A lysine-rich helix is an awkward surface to bind. Its side chains are flexible, with oily stems and charged tips, and burying them means replacing the water they give up. The site on this target, a DUF4160 domain-containing protein, sets such a helix beside a polar strand and a loop bearing an aspartate, so a binder faces charge, nonpolar surface and hydrogen-bonding groups at once. The binder here is a 113-residue nanobody. All structures and binding effects are computed, not measured.

Target: MPNYFTFLGLKLYFWSNEGNEPIHVHVAHGKPSLSSTKFWILSDGSCQQANNKGELSRKEIKLVTKFIVKNYDEICETWKDFYNLKEITFYK

Starting nanobody: DVQLQASGGGSVQAGGSLRLSCVASQNITSDYIMGWYRQVPGSQRERVALITDDVTRMAGSVEGRFTISRDNAKNSIYLQMNNLKPEDSAVYYCRAYLGDDYWGQGTQVTVSS

Folding the sequences together gives this model.
């Protein structure tokens, strides 16, 4: 079952089977979907859009990017708790 | 579209100070995630600082010595660098990103012992 945040009608979430990967979030309208937009969470406190399979608008990408950076610490702690990890691997 | 112009680099003795400036060609500093990065030859760029409307984050190696700030009326961000060390020598780049990702050309900082 995905663990997620809800923000302005968007859902930001982790898939249950991705704990071995560098930290990232998926973003979709409504319920979680295989067609989601992916953001890497970076070690420098920023994020990087990996794709836009969820077809977020420019305005939505902007809002999500600001949300991720603002909530960076909580997102990182939630990832560690979700996968029962001591440390986070970052994409870069 | 957007051009970032970094300036203020130069040569300084260890313990000295410099202030870097980055001017954007458009009014974006209030909206974009703005940052300073640095690179020595042969290494990847590393983040020095970032600033948004809500948060400021500094790299641990410069915390307490460097301060990022912005002046949205001038479309500018700054990096005040105090107590400079030889290991701070690098080309410093400013960055603006929010989906789109823009980089300045960089300004050289050289700290001699």
């Amino acid at each position: 079952m995905p663990n997620y945040f809800t923000f302005l009608g968007l859902k930001l979430y982790f898939w249950s089977n991705e704990g071995n990967e560098p930290i990232h979030v998926h973003v979709a309208h409504g319920k979680p979907s295989l067609s989601s937009t992916k953001f890497w969470i970076l070690s420098d406190g920023s994020c990087q859009q990996a794709n836009n399979k969820g077809e977020l608008s420019r305005k939505e990408i902007k809002l999500v990017t600001k949300f991720i950076v603002k909530n960076y610490d909580e997102i990182c702690e939630t990832w560690k708790d979700f996968y029962n990890l001591k440390e986070i691997t970052f994409y870069k | 579209d957007v051009q970032l112009q970094a300036s203020g680099g130069g040569s300084v003795q260890a313990g000295g100070s410099l202030r870097l400036s980055c001017v954007a060609s458009q009014n974006i500093t209030s909206d974009y995630i703005m940052g300073w990065y640095r690179q020595v030859p042969g290494s990847q760029r590393e983040r020095v600082a970032l600033i948004t409307d809500d948060v400021t984050r500094m790299a641990g190696s410069v915390e307490g010595r460097f301060t990022i700030s912005r002046d949205n009326a001038k479309n500018s961000i700054y990096l005040q660098m105090n107590n400079l060390k030889p290991e701070d020598s690098a080309v410093y780049y400013c960055r603006a990103y929010l989906g789109d990702d823009y980089w300045g050309q960089g300004t050289q900082v050289t700290v001699s012992s």

Numbering runs sequentially along each chain, not by an antibody convention. In the starting model, the binder's D31, D54 and R57 form salt bridges with target K62/K66, K70 and D73 respectively. Binder I33, L50 and L98 lie against the helix, Y97 reaches from helix to strand, and framework residues Y37 and R47 meet target D44. Each round makes substitutions in the current lead, the best design so far, which is initially the starting nanobody.

## Round 1: T29V and Y97V

With T29V and Y97V, the binder is expected to bind less tightly, and the lead is unchanged. T29 in CDR1 has no stable target contact, whereas Y97 in CDR3 rests on target S46, C47 and T65 and hydrogen-bonds to the C47 backbone. The variant cannot be placed reliably. Valine's shorter reach at 97 may matter, but neither substitution is isolated.

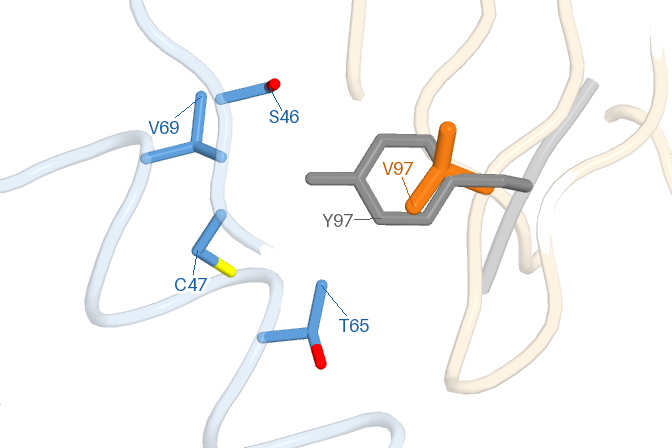
Y97V near target S46, C47, T65 and V69, with the old side chain gray, the new one orange and target residues blue. The close-ups each come from a single predicted structure, whose polar contacts are dashed; the text goes by what most predictions agree on, which may be fewer bonds.

## Round 2: T52I

Status of T52I: predicted affinity improves, making this the current lead. In CDR2, threonine only grazes target V69, while isoleucine nestles against K66, V69 and K70. A larger nonpolar side chain plausibly suits the valine and the lysine stems. Binder D53 also gains a salt bridge to K70, although R47 loses its contact with D44 and R57 its bonds to V69 and D73.

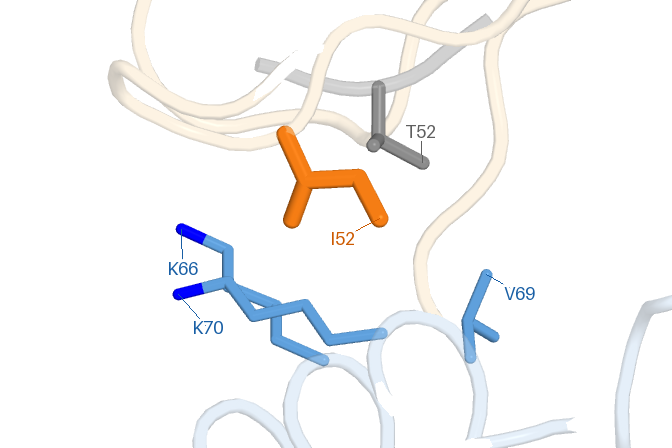
T52I beside target K66, V69 and K70.

## Round 3: D53H

Basically, D53H pushes predicted binding sharply downward, and it is dropped. Binder D53 lies against target K66 and pairs with the charges of K66 and K70. No dependable complex emerges with histidine, probably because its largely neutral ring cannot replace those salt bridges.

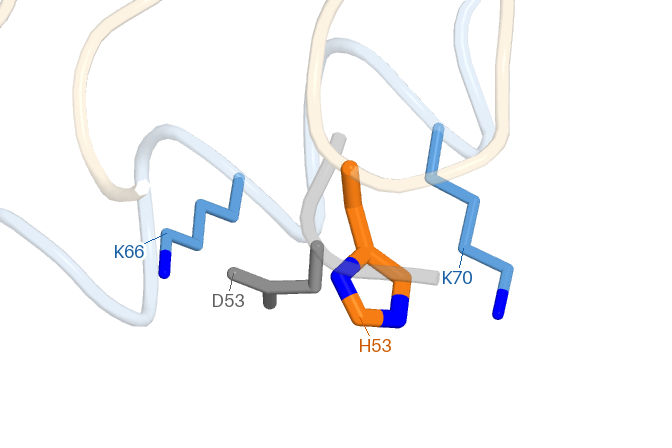
D53H beside target K66 and K70.

## Round 4: R95N

With R95N in place, modelled binding is far weaker than for the current lead, which stays. There, R95 in CDR3 forms a salt bridge with target D44. Asparagine is shorter and uncharged, and the variant's position on the target is uncertain. This charge pair appears to be an anchor away from the helix.

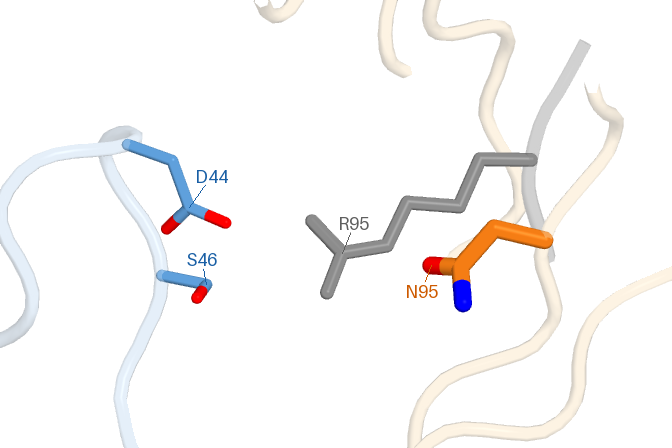
R95N near target D44 and S46.

## Round 5: I52P and L98Y

With I52P and L98Y, the binder is expected to bind much less tightly, so neither is kept. Both sites face the target helix, I52 at K66, V69 and K70, and L98 at K62, T65 and K66. Proline could distort CDR2 and tyrosine could crowd the helix, but without a credible complex the cause stays open.

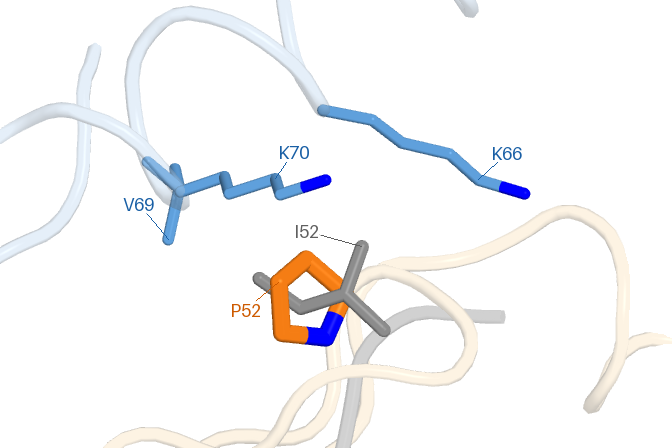
I52P beside target K66, V69 and K70.

## Round 6: I52F and D53I

Status of I52F with D53I: predicted affinity falls far below the current lead's, and the pair is discarded. No reliable binding mode is found. Isoleucine at 53 removes the charge that pairs with target K66 and K70, which could be enough given round 3. Whether phenylalanine fits at 52 remains unknown.

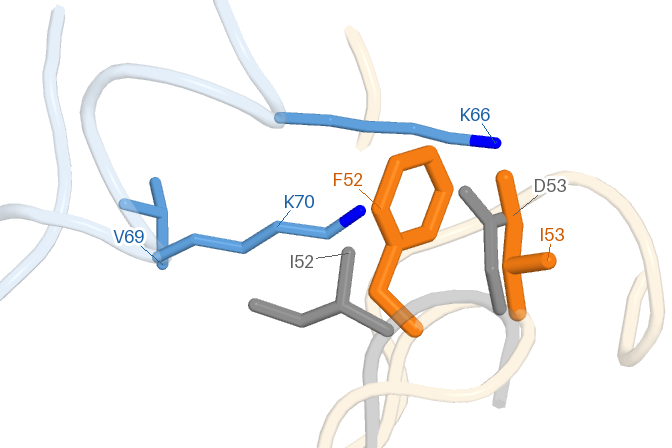
I52F and D53I near target K66, V69 and K70, with the variant laid onto the earlier design's pose.

## Round 7: I33V and D53Y

Basically, I33V and D53Y send predicted binding steeply downward, leaving the lead as it is. Valine shortens a CDR1 side chain that touches target K66 and V69, and tyrosine removes the D53 charge. The variant has no well-defined placement. Loss of the aspartate is again a likely contributor, though the valine's share is unknown.

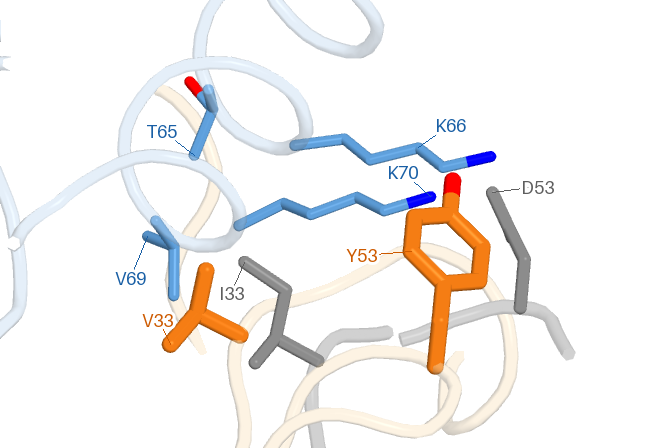
I33V and D53Y near target T65, K66, V69 and K70.

## Round 8: I33D and R95H

With I33D and R95H in place, computed binding is much weaker than for the current lead, and both are set aside. Aspartate brings charge to a position facing nonpolar target V69, while histidine is a poor stand-in for arginine opposite D44. Either could explain why no trustworthy complex forms.

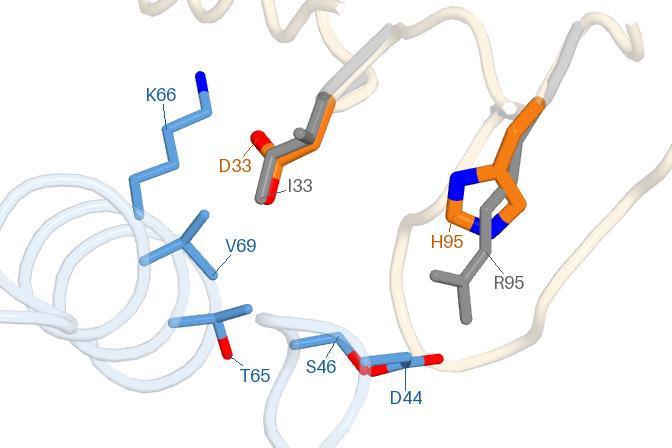
I33D and R95H near target D44, S46, T65, K66 and V69, with the variant overlaid on the earlier design's pose.

## Round 9: L98Q

With L98Q, the binder is expected to bind about as tightly, so the lead keeps leucine. Glutamine gives up the contacts with target K62, T65 and K66 and merely brushes R58. The binder shifts: I33 trades K66 for S46 and T65, Y37 hydrogen-bonds to D44, and D31 loses its bonds to K66. Leucine's grip on the helix seems dispensable, perhaps because the new arrangement compensates.

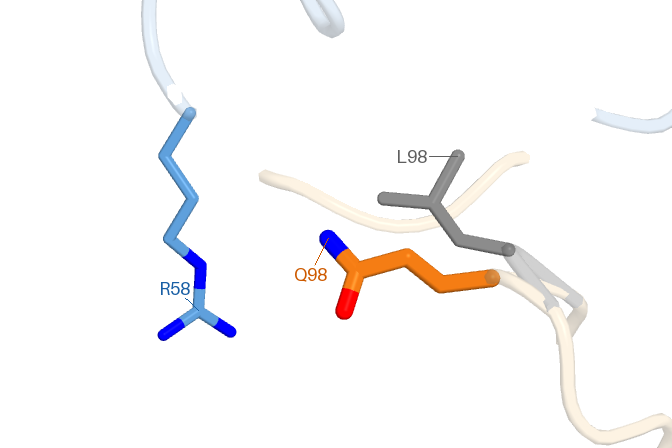
L98Q near target R58, with the old binder laid onto the new pose.

## Round 10: Y97L and L98D

Status of Y97L with L98D: predicted affinity is diminished, and neither carries forward. Binder position 97 exchanges target S46 and V69 for T65, while D98 retains only K62, without forming a salt bridge. New contacts from I33 to T65, Y37 to D44 and R95 to S46 apparently fail to compensate. An acid near lysines does not guarantee a charge pair.

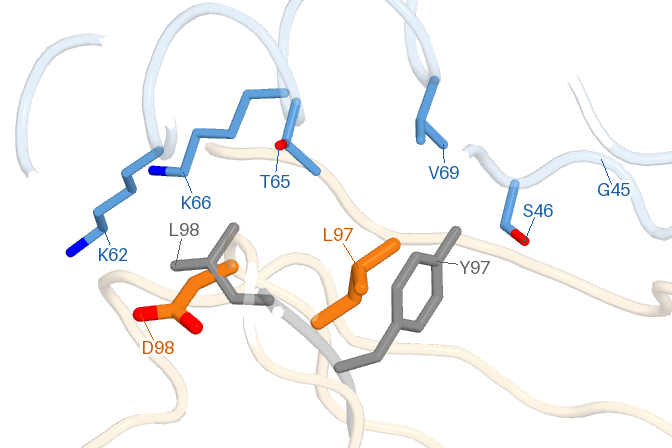
Y97L and L98D near target S46, K62, T65, K66 and V69.

## Round 11: D31F and I33D

Basically, D31F and I33D drive predicted binding far downward, and the lead stands. Phenylalanine removes the binder's D31 salt bridges to target K62 and K66, and aspartate replaces a nonpolar contact with K66 and V69. The variant cannot be positioned with confidence. Swapping the charged and oily positions plausibly mismatches both.

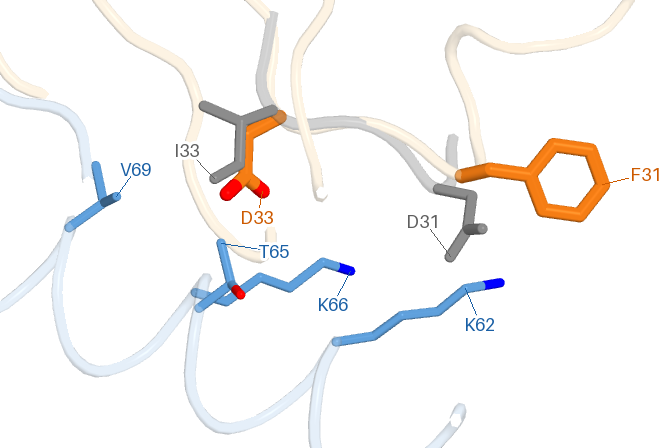
D31F and I33D near target K62, T65, K66 and V69, with the variant laid onto the earlier design's pose.

## Round 12: R95T and L98W

With R95T and L98W in place, modelled binding is far weaker than for the current lead, so both are dropped. Threonine cannot keep the salt bridge to target D44, and tryptophan adds bulk where leucine meets the helix. No convincing complex results. Losing R95 could account for this, as in round 4, although crowding may contribute.

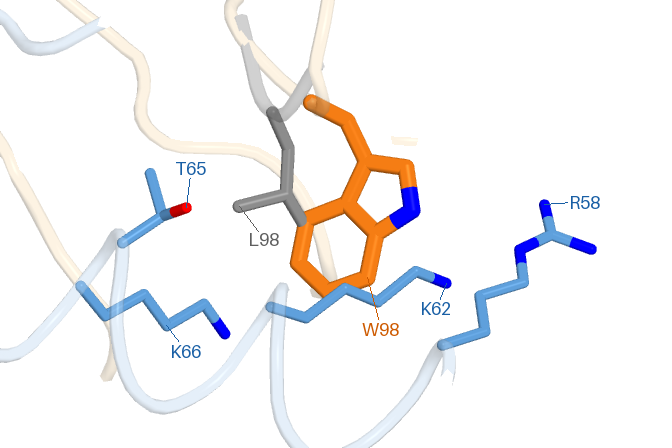
L98W near target R58, K62, T65 and K66, with the variant overlaid on the earlier design's pose.

## Round 13: S30E and Y97I

With S30E and Y97I, the binder is expected to bind more tightly, and both join the current lead. S30 in CDR1 has no lasting contact, but glutamate forms a salt bridge with target K62. I97 only skims S46 and C47, where tyrosine rested on S46 and V69. The binder shifts as in round 9, with I33 gaining S46 and T65, Y37 bonding to D44, and D31 and I33 releasing K66. The added charge pair is a plausible benefit, but the substitutions cannot be credited separately.

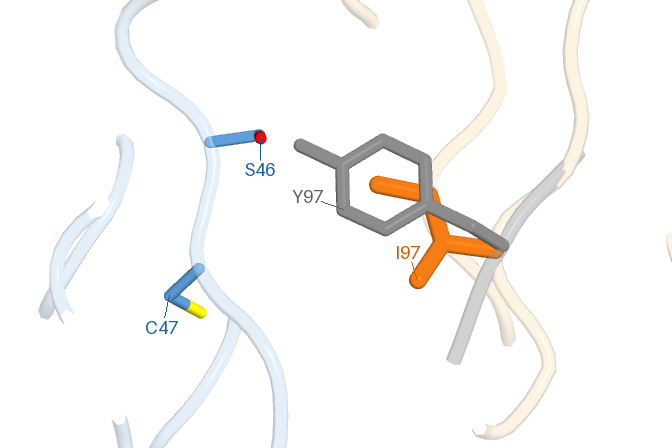
Y97I near target S46 and C47, with the old binder laid onto the new pose.

## Round 14: R57K and G99D

Status of R57K with G99D: predicted affinity improves greatly, giving a new lead. In CDR2, R57 touches target Y72 and pairs with D73, whereas lysine hydrogen-bonds to the V69 backbone. In CDR3, D99 preserves glycine's backbone hydrogen bond to Q48 and adds contact with Q49, while L98 gains a backbone-to-backbone bond with Q49. Replacing flexible glycine may steady the loop along the target strand. Elsewhere, binder D31 gains contact with R58, D53 loses a salt bridge to K62, and V55 leaves V69.

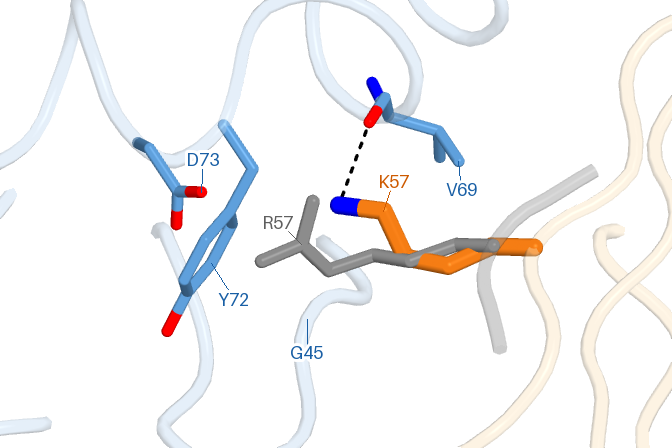
R57K near target V69, Y72 and D73.

## Round 15: T29V and I33L

Basically, T29V and I33L move predicted binding downward, and the lead holds. Position 29 makes no steady contact with either side chain. L33 keeps target S46, T65 and V69 but loses C47. Nearby CDR1 contacts rearrange, and the salt bridges from binder E30 to K62 and D31 to R58 disappear. Position 33 is the likelier cause, since it sits in the interface.

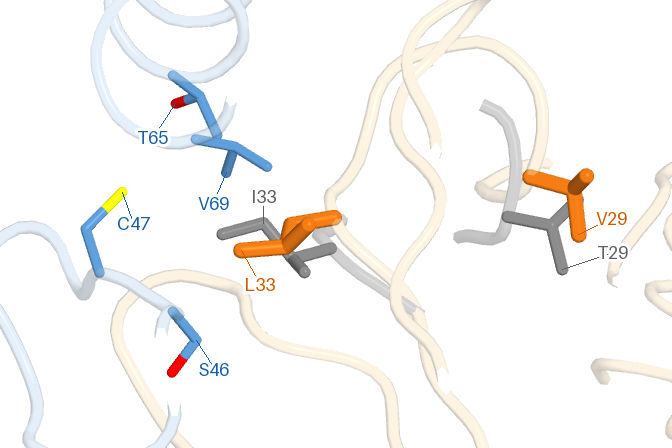
I33L and T29V, with target S46, C47, T65 and V69.

## Round 16: I33L

With I33L alone in place, computed binding is weaker than for the current lead, so isoleucine stays. Target C47 and the same E30 and D31 salt bridges are lost again, along with the L98 backbone bond to Q49, although binder D53 gains a salt bridge to K62. Leucine matches isoleucine in size but branches farther from the backbone, which may unsettle neighbouring contacts.

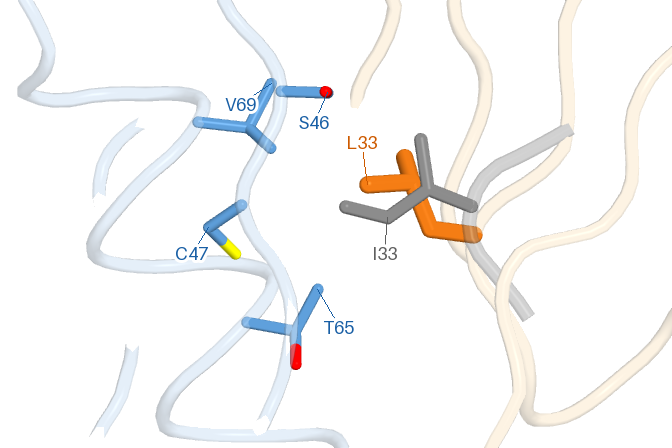
I33L beside target S46, C47, T65 and V69.

## Round 17: K57R

With K57R, the binder is expected to bind about as tightly, and lysine is retained. Arginine trades the hydrogen bond to the target's V69 backbone for its former contacts with Y72 and D73. Because undoing R57K makes little difference, G99D probably supplies most of the gain in round 14.

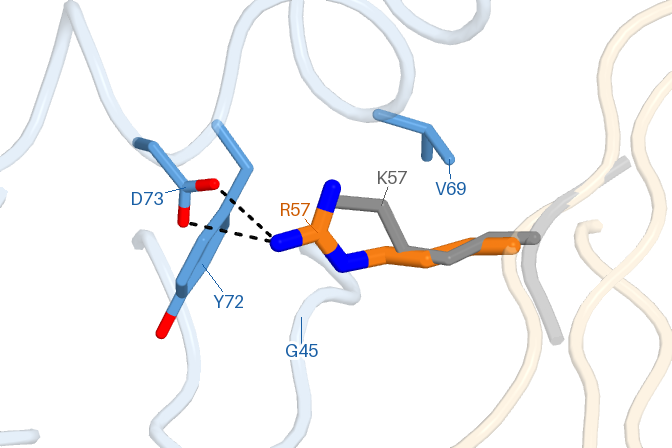
K57R near target V69, Y72 and D73.

## Round 18: I33T and D99Y

Status of I33T with D99Y: predicted affinity is roughly retained, and the lead is unchanged. T33 keeps only a light touch on target T65. Y99 maintains the backbone bond to Q48 and lies against Q49 and A50. The effects may offset each other, or threonine's isoleucine-like branching may be tolerated. The result suggests that position 99 need not be acidic.

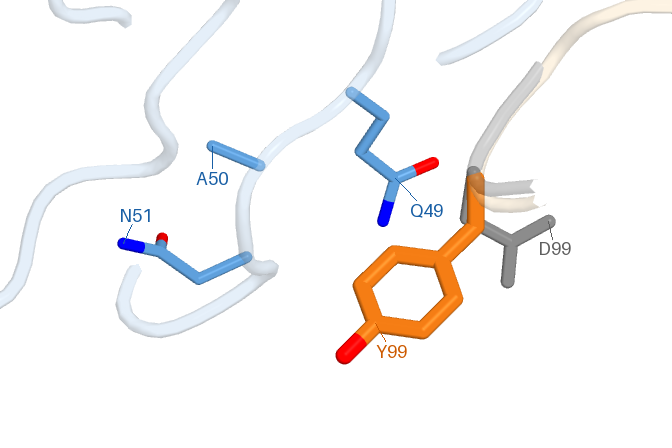
D99Y beside target Q49, A50 and N51.

## What the predictions favor

The best design is the lead from round 14, carrying S30E, T52I, R57K, Y97I and G99D. Its interface is modelled with confidence, and it is predicted to bind far better than the starting nanobody.

Final nanobody: DVQLQASGGGSVQAGGSLRLSCVASQNITEDYIMGWYRQVPGSQRERVALIIDDVTKMAGSVEGRFTISRDNAKNSIYLQMNNLKPEDSAVYYCRAILDDDYWGQGTQVTVSS

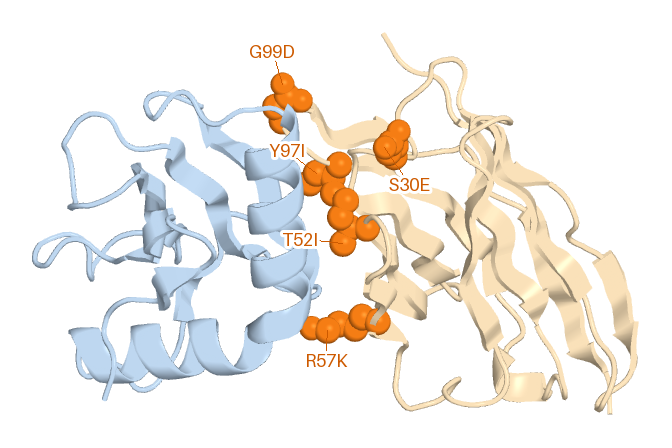
The whole final complex, with the target pale blue, the binder pale orange and side chains that differ from the start as orange spheres.

Along the target helix, the predictions favor acids around a nonpolar centre. Binder E30 and D31 pair with R58 and K62, and D53 and D54 with K66, while I33 and I52 cover T65 and V69. Beside the helix, they favor arginine at 95 opposite target D44, which framework Y37 and R47 also engage, and binder D101 pairs with target K92.

Along the strand, the predictions favor a CDR3 whose backbone at 98 and 99 bonds to target Q49 and Q48, apparently helped by a side chain in place of glycine at 99. Position 57 accepts lysine or arginine. The clearest things to avoid are losing the charge at D53 or R95 and putting leucine at 33. Aspartate at 33, proline or phenylalanine at 52 and large aromatics at 98 are also suspect, though each appears only alongside another substitution.